# Side-chain substitutions in a minibinder for V-type ATP synthase subunit F

A phenylalanine projects from a strand into a largely nonpolar patch on the target, V-type ATP synthase subunit F from Actinomycetota. All structures and binding effects described here were computed, so they are plausible estimates rather than measurements.

Target sequence: MTAPARAAVVGDATSVAGFRPLGFAVFPVERPADARALWERLAGGEFAVVFVTEPVYDAVAELVAGVADRPVPAVTVIPGVGSPGGVGEAKLSAAIERALGTKVLIREDA

Starting binder, 76 residues: SPPTLVEVFRIWAERFGIATSESSDRLLREKEARMTPPKRREVARLSQRVARLIAGGASDQEVAEAMGDLFAALMQ

Predicted structure:
């Protein structure tokens, strides 16, 4: 990594490979829990933003909570490619609910 | 008018010091061109939100979360 990437994405190889051409540092993991070994680097100040797939987030939620008070990195969740159908819609509704702080339907837009 | 995917990604990338390229621009344009009309409307709303948060001086965490929501919509 000659030029530092300011954004990282962590998750299964299929879910994260498409982020590499967008300039992300990509950290593929075989199992969600393998992200634990990467966490010291991910949270160590190299990255301003870290995206984690939902399965990885589930595996390291306490580590994410441990850096929530810090100005960097900003950590947020993206879906993996494992369940794009109905689960994808549930994940979208949950993400909207978190952003708005309330229950929302997909048709909330003006 | 809502920003294009290329426009919003470049604004976001500049905020977080991420390098952009012609390859990333082309990928984003191709993704946008293949969207169904309902998906296009969803992505336009999310893109506008990212752009408005950045312009309004929102925190890095708020902006990152909004960009994550946009990426989530693109991954579907």
């Amino acid at each position: 990594m000659t030029a530092p990437a300011r954004a990282a994405v962590v998750g299964d190889a299929t879910s994260v490979a498409g982020f590499r051409p967008l300039g992300f540092a990509v950290f593929p993991v075989e199992r969600p829990a393998d992200a634990r070994a990467l966490w010291e680097r991910l949270a160590g100040g190299e990255f301003a933003v870290v995206f984690v797939t939902e399965p990885v987030y589930d595996a390291v939620a306490e580590l994410v909570a441990g850096v929530a008070d810090r100005p960097v990195p900003a950590v947020t969740v993206i879906p993996g490619v494992g369940s794009p159908g109905g689960v994808g819609e549930a994940k979208l509704s949950a993400a909207i609910e978190r952003a708005l702080g309330t229950k929302v339907l997909i048709r909330e837009d003006a | 008018s809502p920003p294009t995917l290329v426009e919003v990604f470049r604004i976001w990338a500049e905020r977080f010091g991420i390098a952009t390229s012609e390859s990333s621009d082309r990928l984003l344009r191709e993704k946008e061109a293949r969207m169904t009309p309902p998906k296009r409307r969803e992505v336009a709303r999310l893109s506008q939100r990212v752009a408005r948060l950045i312009a309004g001086g929102a925190s890095d965490q708020e902006v990152a979360e909004a960009m994550g929501d946009l990426f989530a919509a693109l991954m579907q």

That residue, target Phe51, shared the site with Phe19, Leu22, Phe24 and Val49. The binder met them with its first, second and fourth helices. Each trial modified the current lead, initially the starting design.

## Trial 1: Phe9Val

Binder Phe9, in helix 1, rested against target Leu22 and Phe24. With valine, predicted affinity was lower. The variant could not be placed reliably, but a short, branched side chain probably could not fill the ring's space.

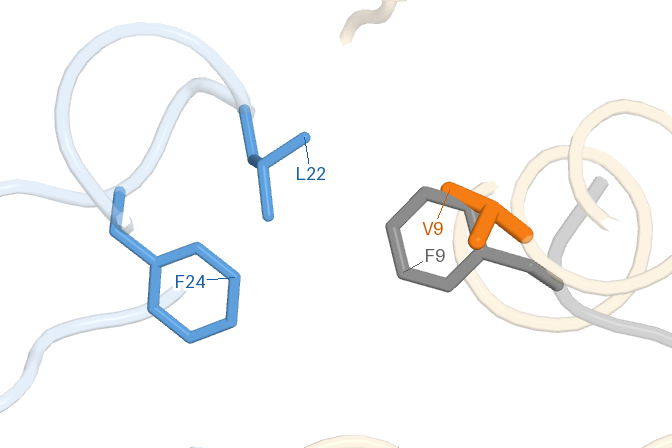
Phe9Val beside target Leu22 and Phe24, with the old side chain gray, the new one orange and target residues blue. Dashes in these pictures mark polar contacts in a single prediction; only those that persist from model to model count as bonds in the text.

## Trial 2: Gln61Val + Met67Leu

In helix 4, binder Gln61 hydrogen-bonded to the backbone of target Val75, and Met67 touched target Phe51. The pair weakened predicted binding. Val61 only grazed target Ala74, Leu67 still met Phe51, and the binder shifted, its Trp12 leaving target Val49 and Phe51. The lost hydrogen bond may have contributed, although neither substitution was tested alone.

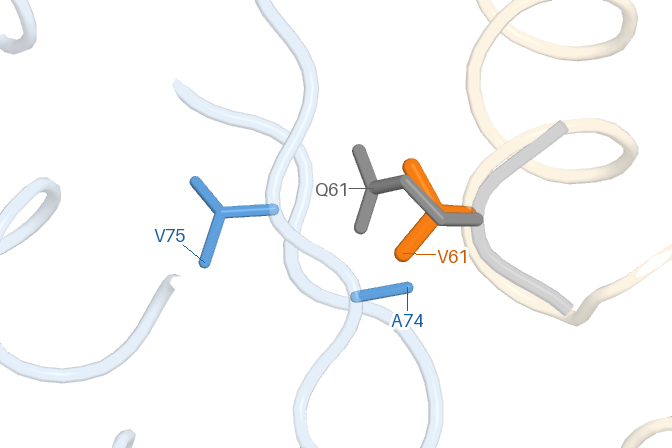
Gln61Val with target Ala74 and Val75.

## Trial 3: Glu65Asp

Binder Glu65, in helix 4, made only glancing contact with target Thr76. Predicted affinity rose with aspartate, and this variant became the current lead. Asp65 formed a hydrogen bond to Thr76, probably because the shorter side chain held its carboxylate in a better position.

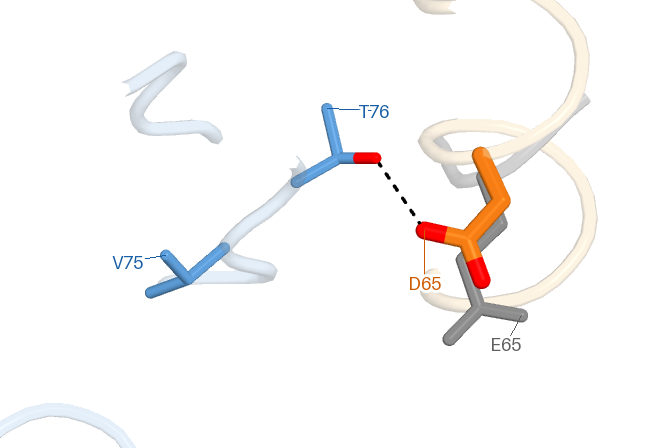
Glu65Asp near target Val75 and Thr76.

## Trial 4: Ile18Leu

Ile18, in a binder loop, lay against target Arg6 and Ala7. Leucine was predicted to be harmless but was not kept. It preserved both contacts and reached target Phe24, suggesting room for either branching pattern.

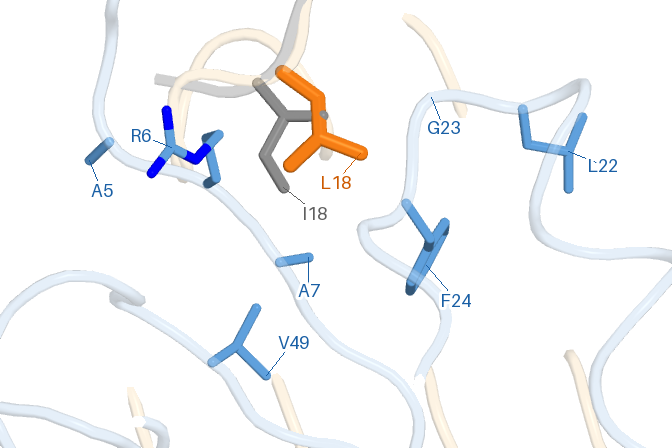
Ile18Leu among target residues including Arg6, Ala7 and Phe24.

## Trial 5: Asp65Met

Methionine replaced binder Asp65, the hydrogen-bond partner of target Thr76. Predicted affinity fell. Met65 merely brushed Thr76, and the contacts gained elsewhere, with target Val49 and Ala74, apparently could not replace the polar interaction.

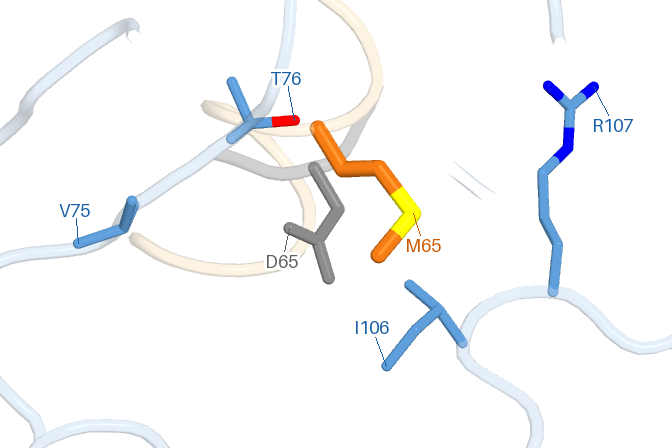
Asp65Met with target Val75, Thr76, Ile106 and Arg107.

## Trial 6: Phe71Tyr

Binder Phe71, in helix 4, nestled among target Phe19, Leu22, Phe24 and Phe51. The tyrosine variant was predicted to bind more weakly. Its ring kept those neighbours, but binder Trp12 lost target Phe24 and binder Ile18 lost target Arg6. A hydroxyl group was probably costly to bury in such nonpolar surroundings.

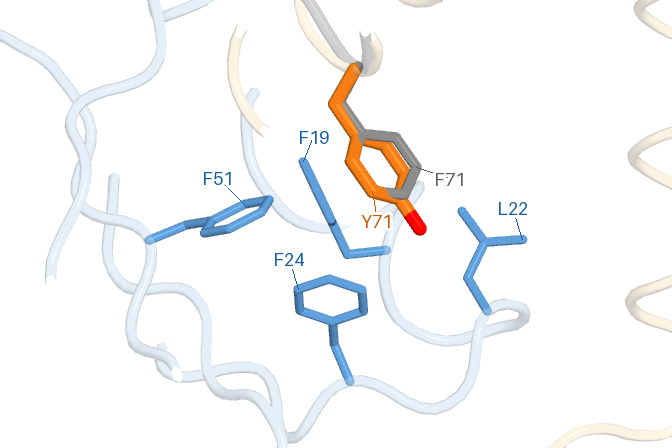
Phe71Tyr amid target Phe19, Leu22, Phe24 and Phe51, with the old binder overlaid on the new pose.

## Trial 7: Leu28Gly

From helix 2, binder Leu28 leaned on target Leu22. Glycine was predicted to be harmful. It made no lasting target contact, and removing the side chain likely both uncovered nonpolar surface and loosened the helix.

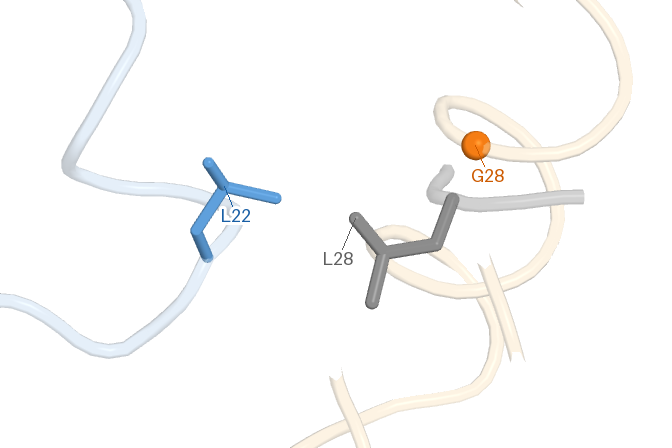
Leu28Gly beside target Leu22.

## Trial 8: Met35Leu + Ala64Asn

Binder Met35, in a loop, had no stable target partner, while Ala64 in helix 4 skimmed target Val49, Ala74 and Thr76. Predicted binding was stronger, and both substitutions entered the current lead. Leu35 remained unengaged, Asn64 settled against Thr76, and binder Gln61 gained a hydrogen bond to that threonine. A better fit around position 64 is plausible, though the two effects were not separated.

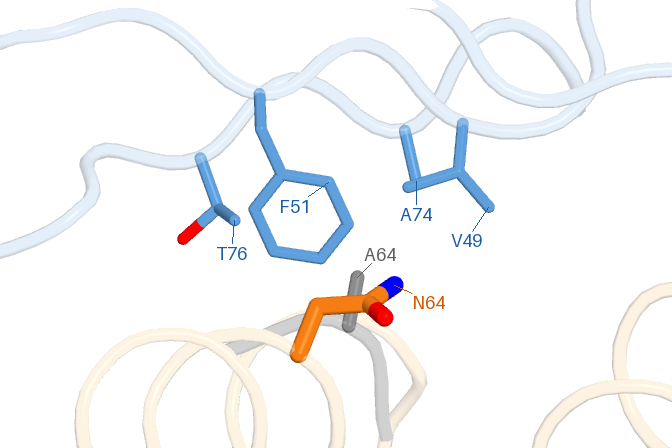
Ala64Asn with target Val49, Phe51, Ala74 and Thr76.

## Trial 9: Gly68Met

Binder Gly68, in helix 4, lightly touched target Phe51, Val77, Ile78 and Pro79. With methionine, predicted affinity fell sharply. Met68 pressed against Phe51 and Ile78, while binder Met67 and Phe71 both lost Phe51. The added bulk seems to have obstructed the close approach that glycine allowed.

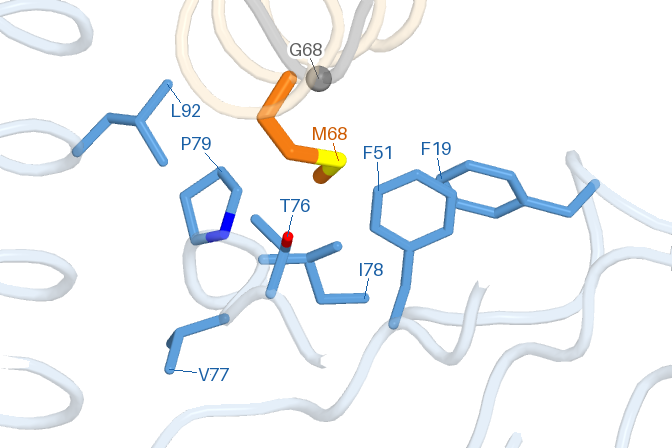
Gly68Met among target residues including Phe51, Ile78 and Pro79.

## Trial 10: Leu28Phe + Asp65Ile

Binder Leu28 contacted target Leu22, and binder Asp65 hydrogen-bonded to target Thr76. Replacing both made predicted binding far weaker. No dependable pose emerged. Isoleucine's side chain cannot form that bond, and phenylalanine may have crowded Leu22, but their shares of the loss are unknown.

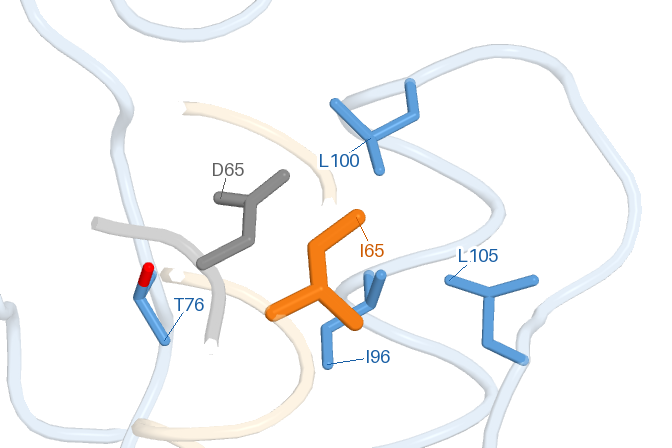
Asp65Ile with target Thr76, Ile96, Leu100 and Leu105.

## Trial 11: Lys31Ile

Binder Lys31, in helix 2, had no persistent target contact. The isoleucine variant was predicted to bind more tightly and became the current lead. Ile31 also lacked a partner, but the pose moved. Binder Phe16 regained target Ala48, and binder Asn64 transferred its packing from target Thr76 to Phe51 and Ala74, while binder Gln61 lost Thr76 and Met67 lost Phe51. The benefit was presumably indirect, perhaps arising from the binder's internal packing.

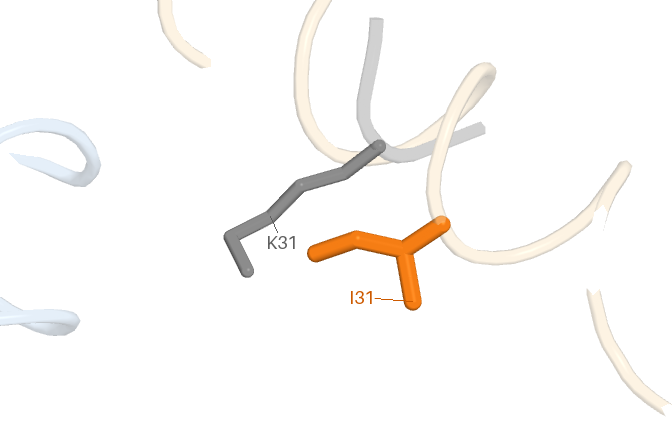
Lys31Ile, with no target residue near enough to draw.

## Trial 12: Arg49Gln

In helix 3, binder Arg49 did not consistently reach the target. Glutamine left predicted affinity essentially unchanged and was not adopted. It found no partner either, as expected for a position outside the interface.

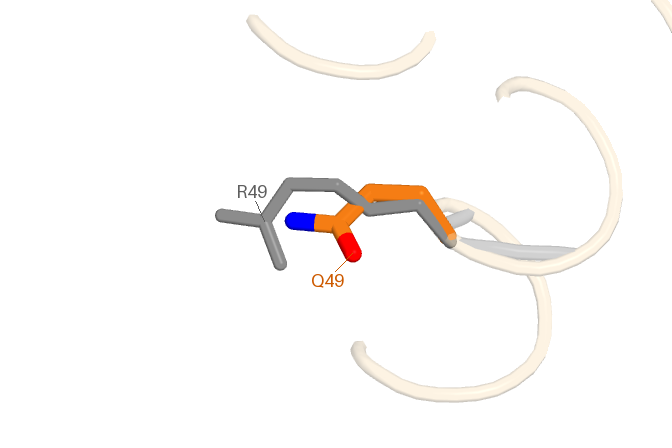
Arg49Gln, with the old binder overlaid on the new pose and no target residue nearby.

## Trial 13: Arg49Asn

The same unengaged binder arginine was changed to asparagine. Predicted binding stayed about level, so the current lead stood. Asn49 made no regular contact, and a new one between binder Met75 and target Val81 apparently mattered little.

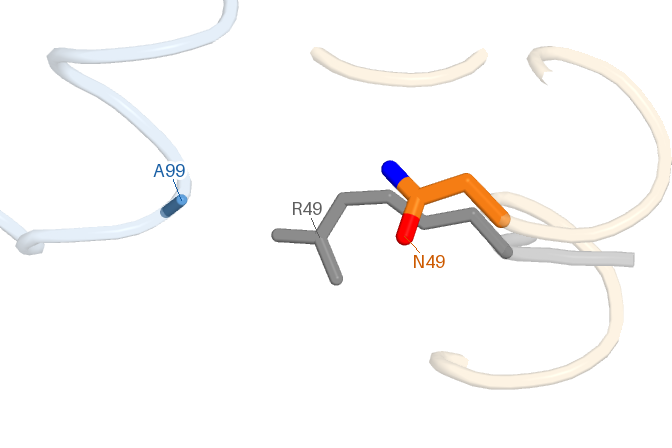
Arg49Asn with target Ala99.

## Trial 14: Asp65Met

Binder Asp65, still bonded to target Thr76, was replaced by methionine in the updated lead. Predicted affinity was again lower. Met65 scarcely reached Thr76, and binder Gln61 lost its bond to the target's Val75 backbone. The repeated result suggests that this position needs a short hydrogen-bonding side chain.

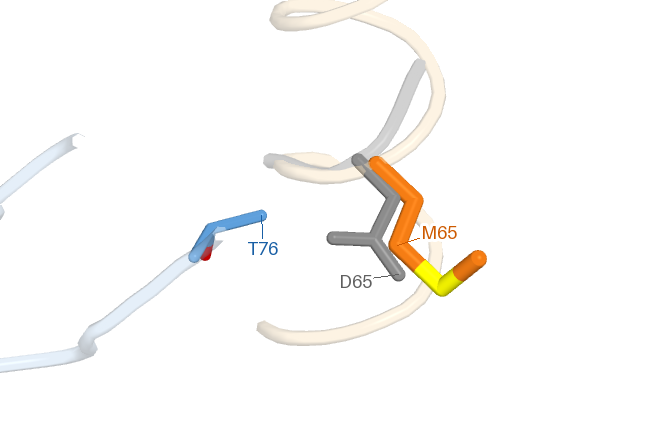
Asp65Met beside target Thr76, with the old binder overlaid on the new pose.

## Trial 15: Gln48Glu + Gln61Glu

Binder Gln48, in helix 3, had no regular target partner, whereas Gln61 bonded to the backbone of target Val75. Together the glutamates were predicted to be harmful. Neither held a target contact, and the pose shifted. Glutamate lacks glutamine's hydrogen-bond donor, which could explain the loss at position 61, although Glu48 may also have contributed.

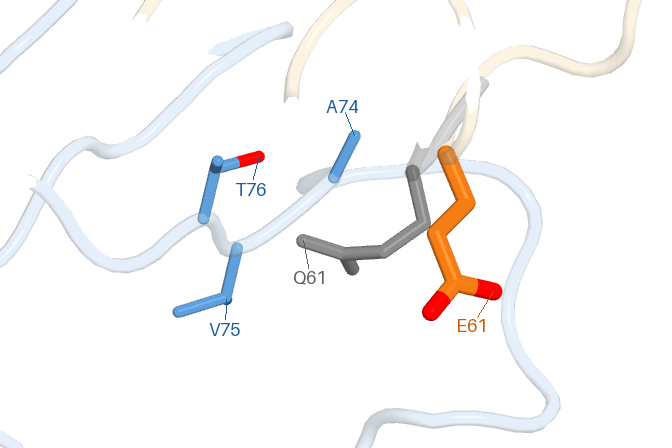
Gln61Glu with target Ala74, Val75 and Thr76.

## Trial 16: Arg45Tyr

Binder Arg45, in helix 3, made no sustained contact with the target. Tyrosine gave weaker predicted binding. It was likewise unengaged, yet hydrogen bonds disappeared between binder Gly17 and target Ala5 and between binder Asn64 and target Thr76. Local contacts do not explain these distant losses.

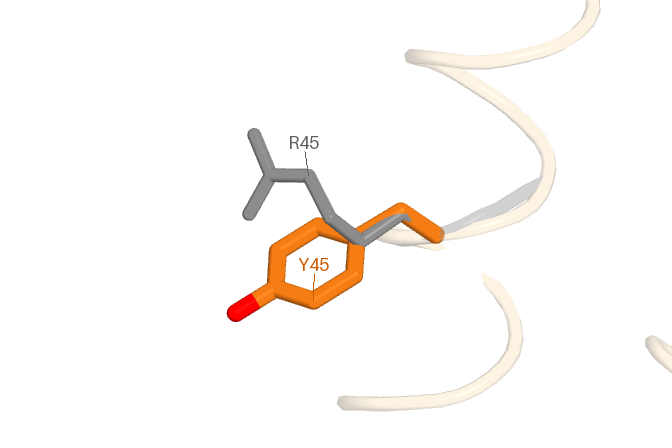
Arg45Tyr, with the old binder overlaid on the new pose and no target residue in drawing range.

## Trial 17: Asp65Lys + Phe71Trp

Binder Asp65 bonded to target Thr76, while binder Phe71 sat against target Phe19, Phe24 and Phe51. The double variant was predicted to bind far more weakly. Its placement was too uncertain to assign contacts. A long cationic side chain at 65, an oversized ring at 71, or both could have been responsible.

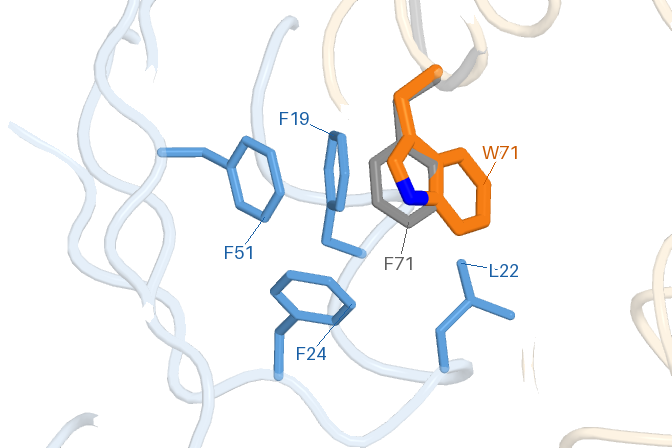
Phe71Trp with target Phe19, Leu22, Phe24 and Phe51, the variant superimposed on the earlier design's pose.

## Trial 18: Arg45Ile

Isoleucine replaced binder Arg45, which lacked a steady partner. Predicted affinity hardly moved, and the substitution was not retained. Ile45 reached target Leu100, while binder Arg49 came against target Arg98. Repulsion between the arginines may have offset the nonpolar gain.

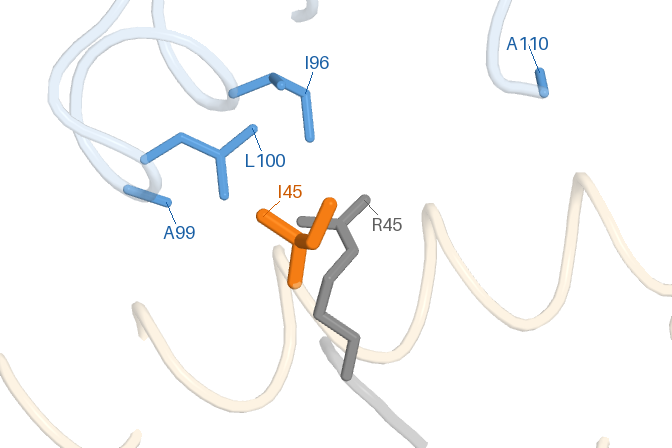
Arg45Ile with target Ile96, Ala99, Leu100 and Ala110.

## Trial 19: Arg49Ala + Asp69Ala

Neither binder Arg49 in helix 3 nor Asp69 in helix 4 held a target contact. With alanine at both, predicted affinity fell. Ala49 met target Ile96 and Ala69 met target Leu92, but the binder shifted, its Phe16, Ile18 and Asn64 losing target Ala48, Ala7 and Ala74, respectively. The new contacts may have come at the expense of the main site.

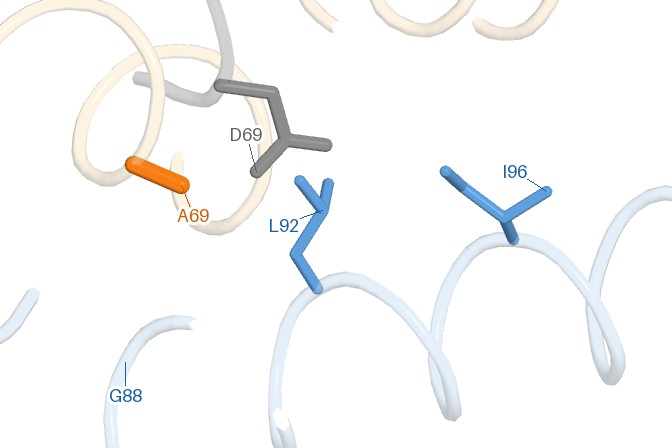
Asp69Ala with target Gly88, Leu92 and Ile96.

## The final design and the target's preferences

The best design was the lead from trial 11, carrying Lys31Ile + Met35Leu + Ala64Asn + Glu65Asp. Its predicted affinity was far higher than the starting design's, and its interface was modelled with confidence.

Final sequence: SPPTLVEVFRIWAERFGIATSESSDRLLREIEARLTPPKRREVARLSQRVARLIAGGASDQEVNDAMGDLFAALMQ

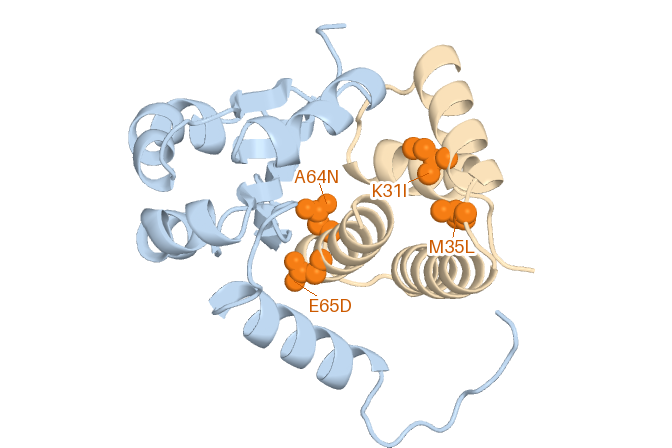
The final complex, with the target pale blue, the binder pale orange and side chains that differ from the start as orange spheres.

The predictions favored a nonpolar binder face over the target's aromatic patch. Binder Phe9, Trp12, Phe71 and Met75 covered target Phe19, Phe24 and Phe51. Beside them, binder Phe16 met target Ala48 and Val49, and binder Leu27 and Leu28 covered target Leu22.

At the border, they favored well-placed polar groups: binder Gln61 for the backbone of target Val75, and the short Asn64 and Asp65 for target Thr76. The backbone of binder Gly17 also bonded to target Ala5. Away from the interface, isoleucine was preferred to lysine at binder position 31, while position 49 tolerated either amide.

The predictions argued against shrinking binder Phe9 or Leu28, lengthening Asp65, or placing tyrosine at 45 or 71, and variants that reached target Leu92, Ile96 or Leu100 showed no gain. Next to target Phe51, they favored plain phenylalanine at binder position 71 and the clearance left by glycine at 68.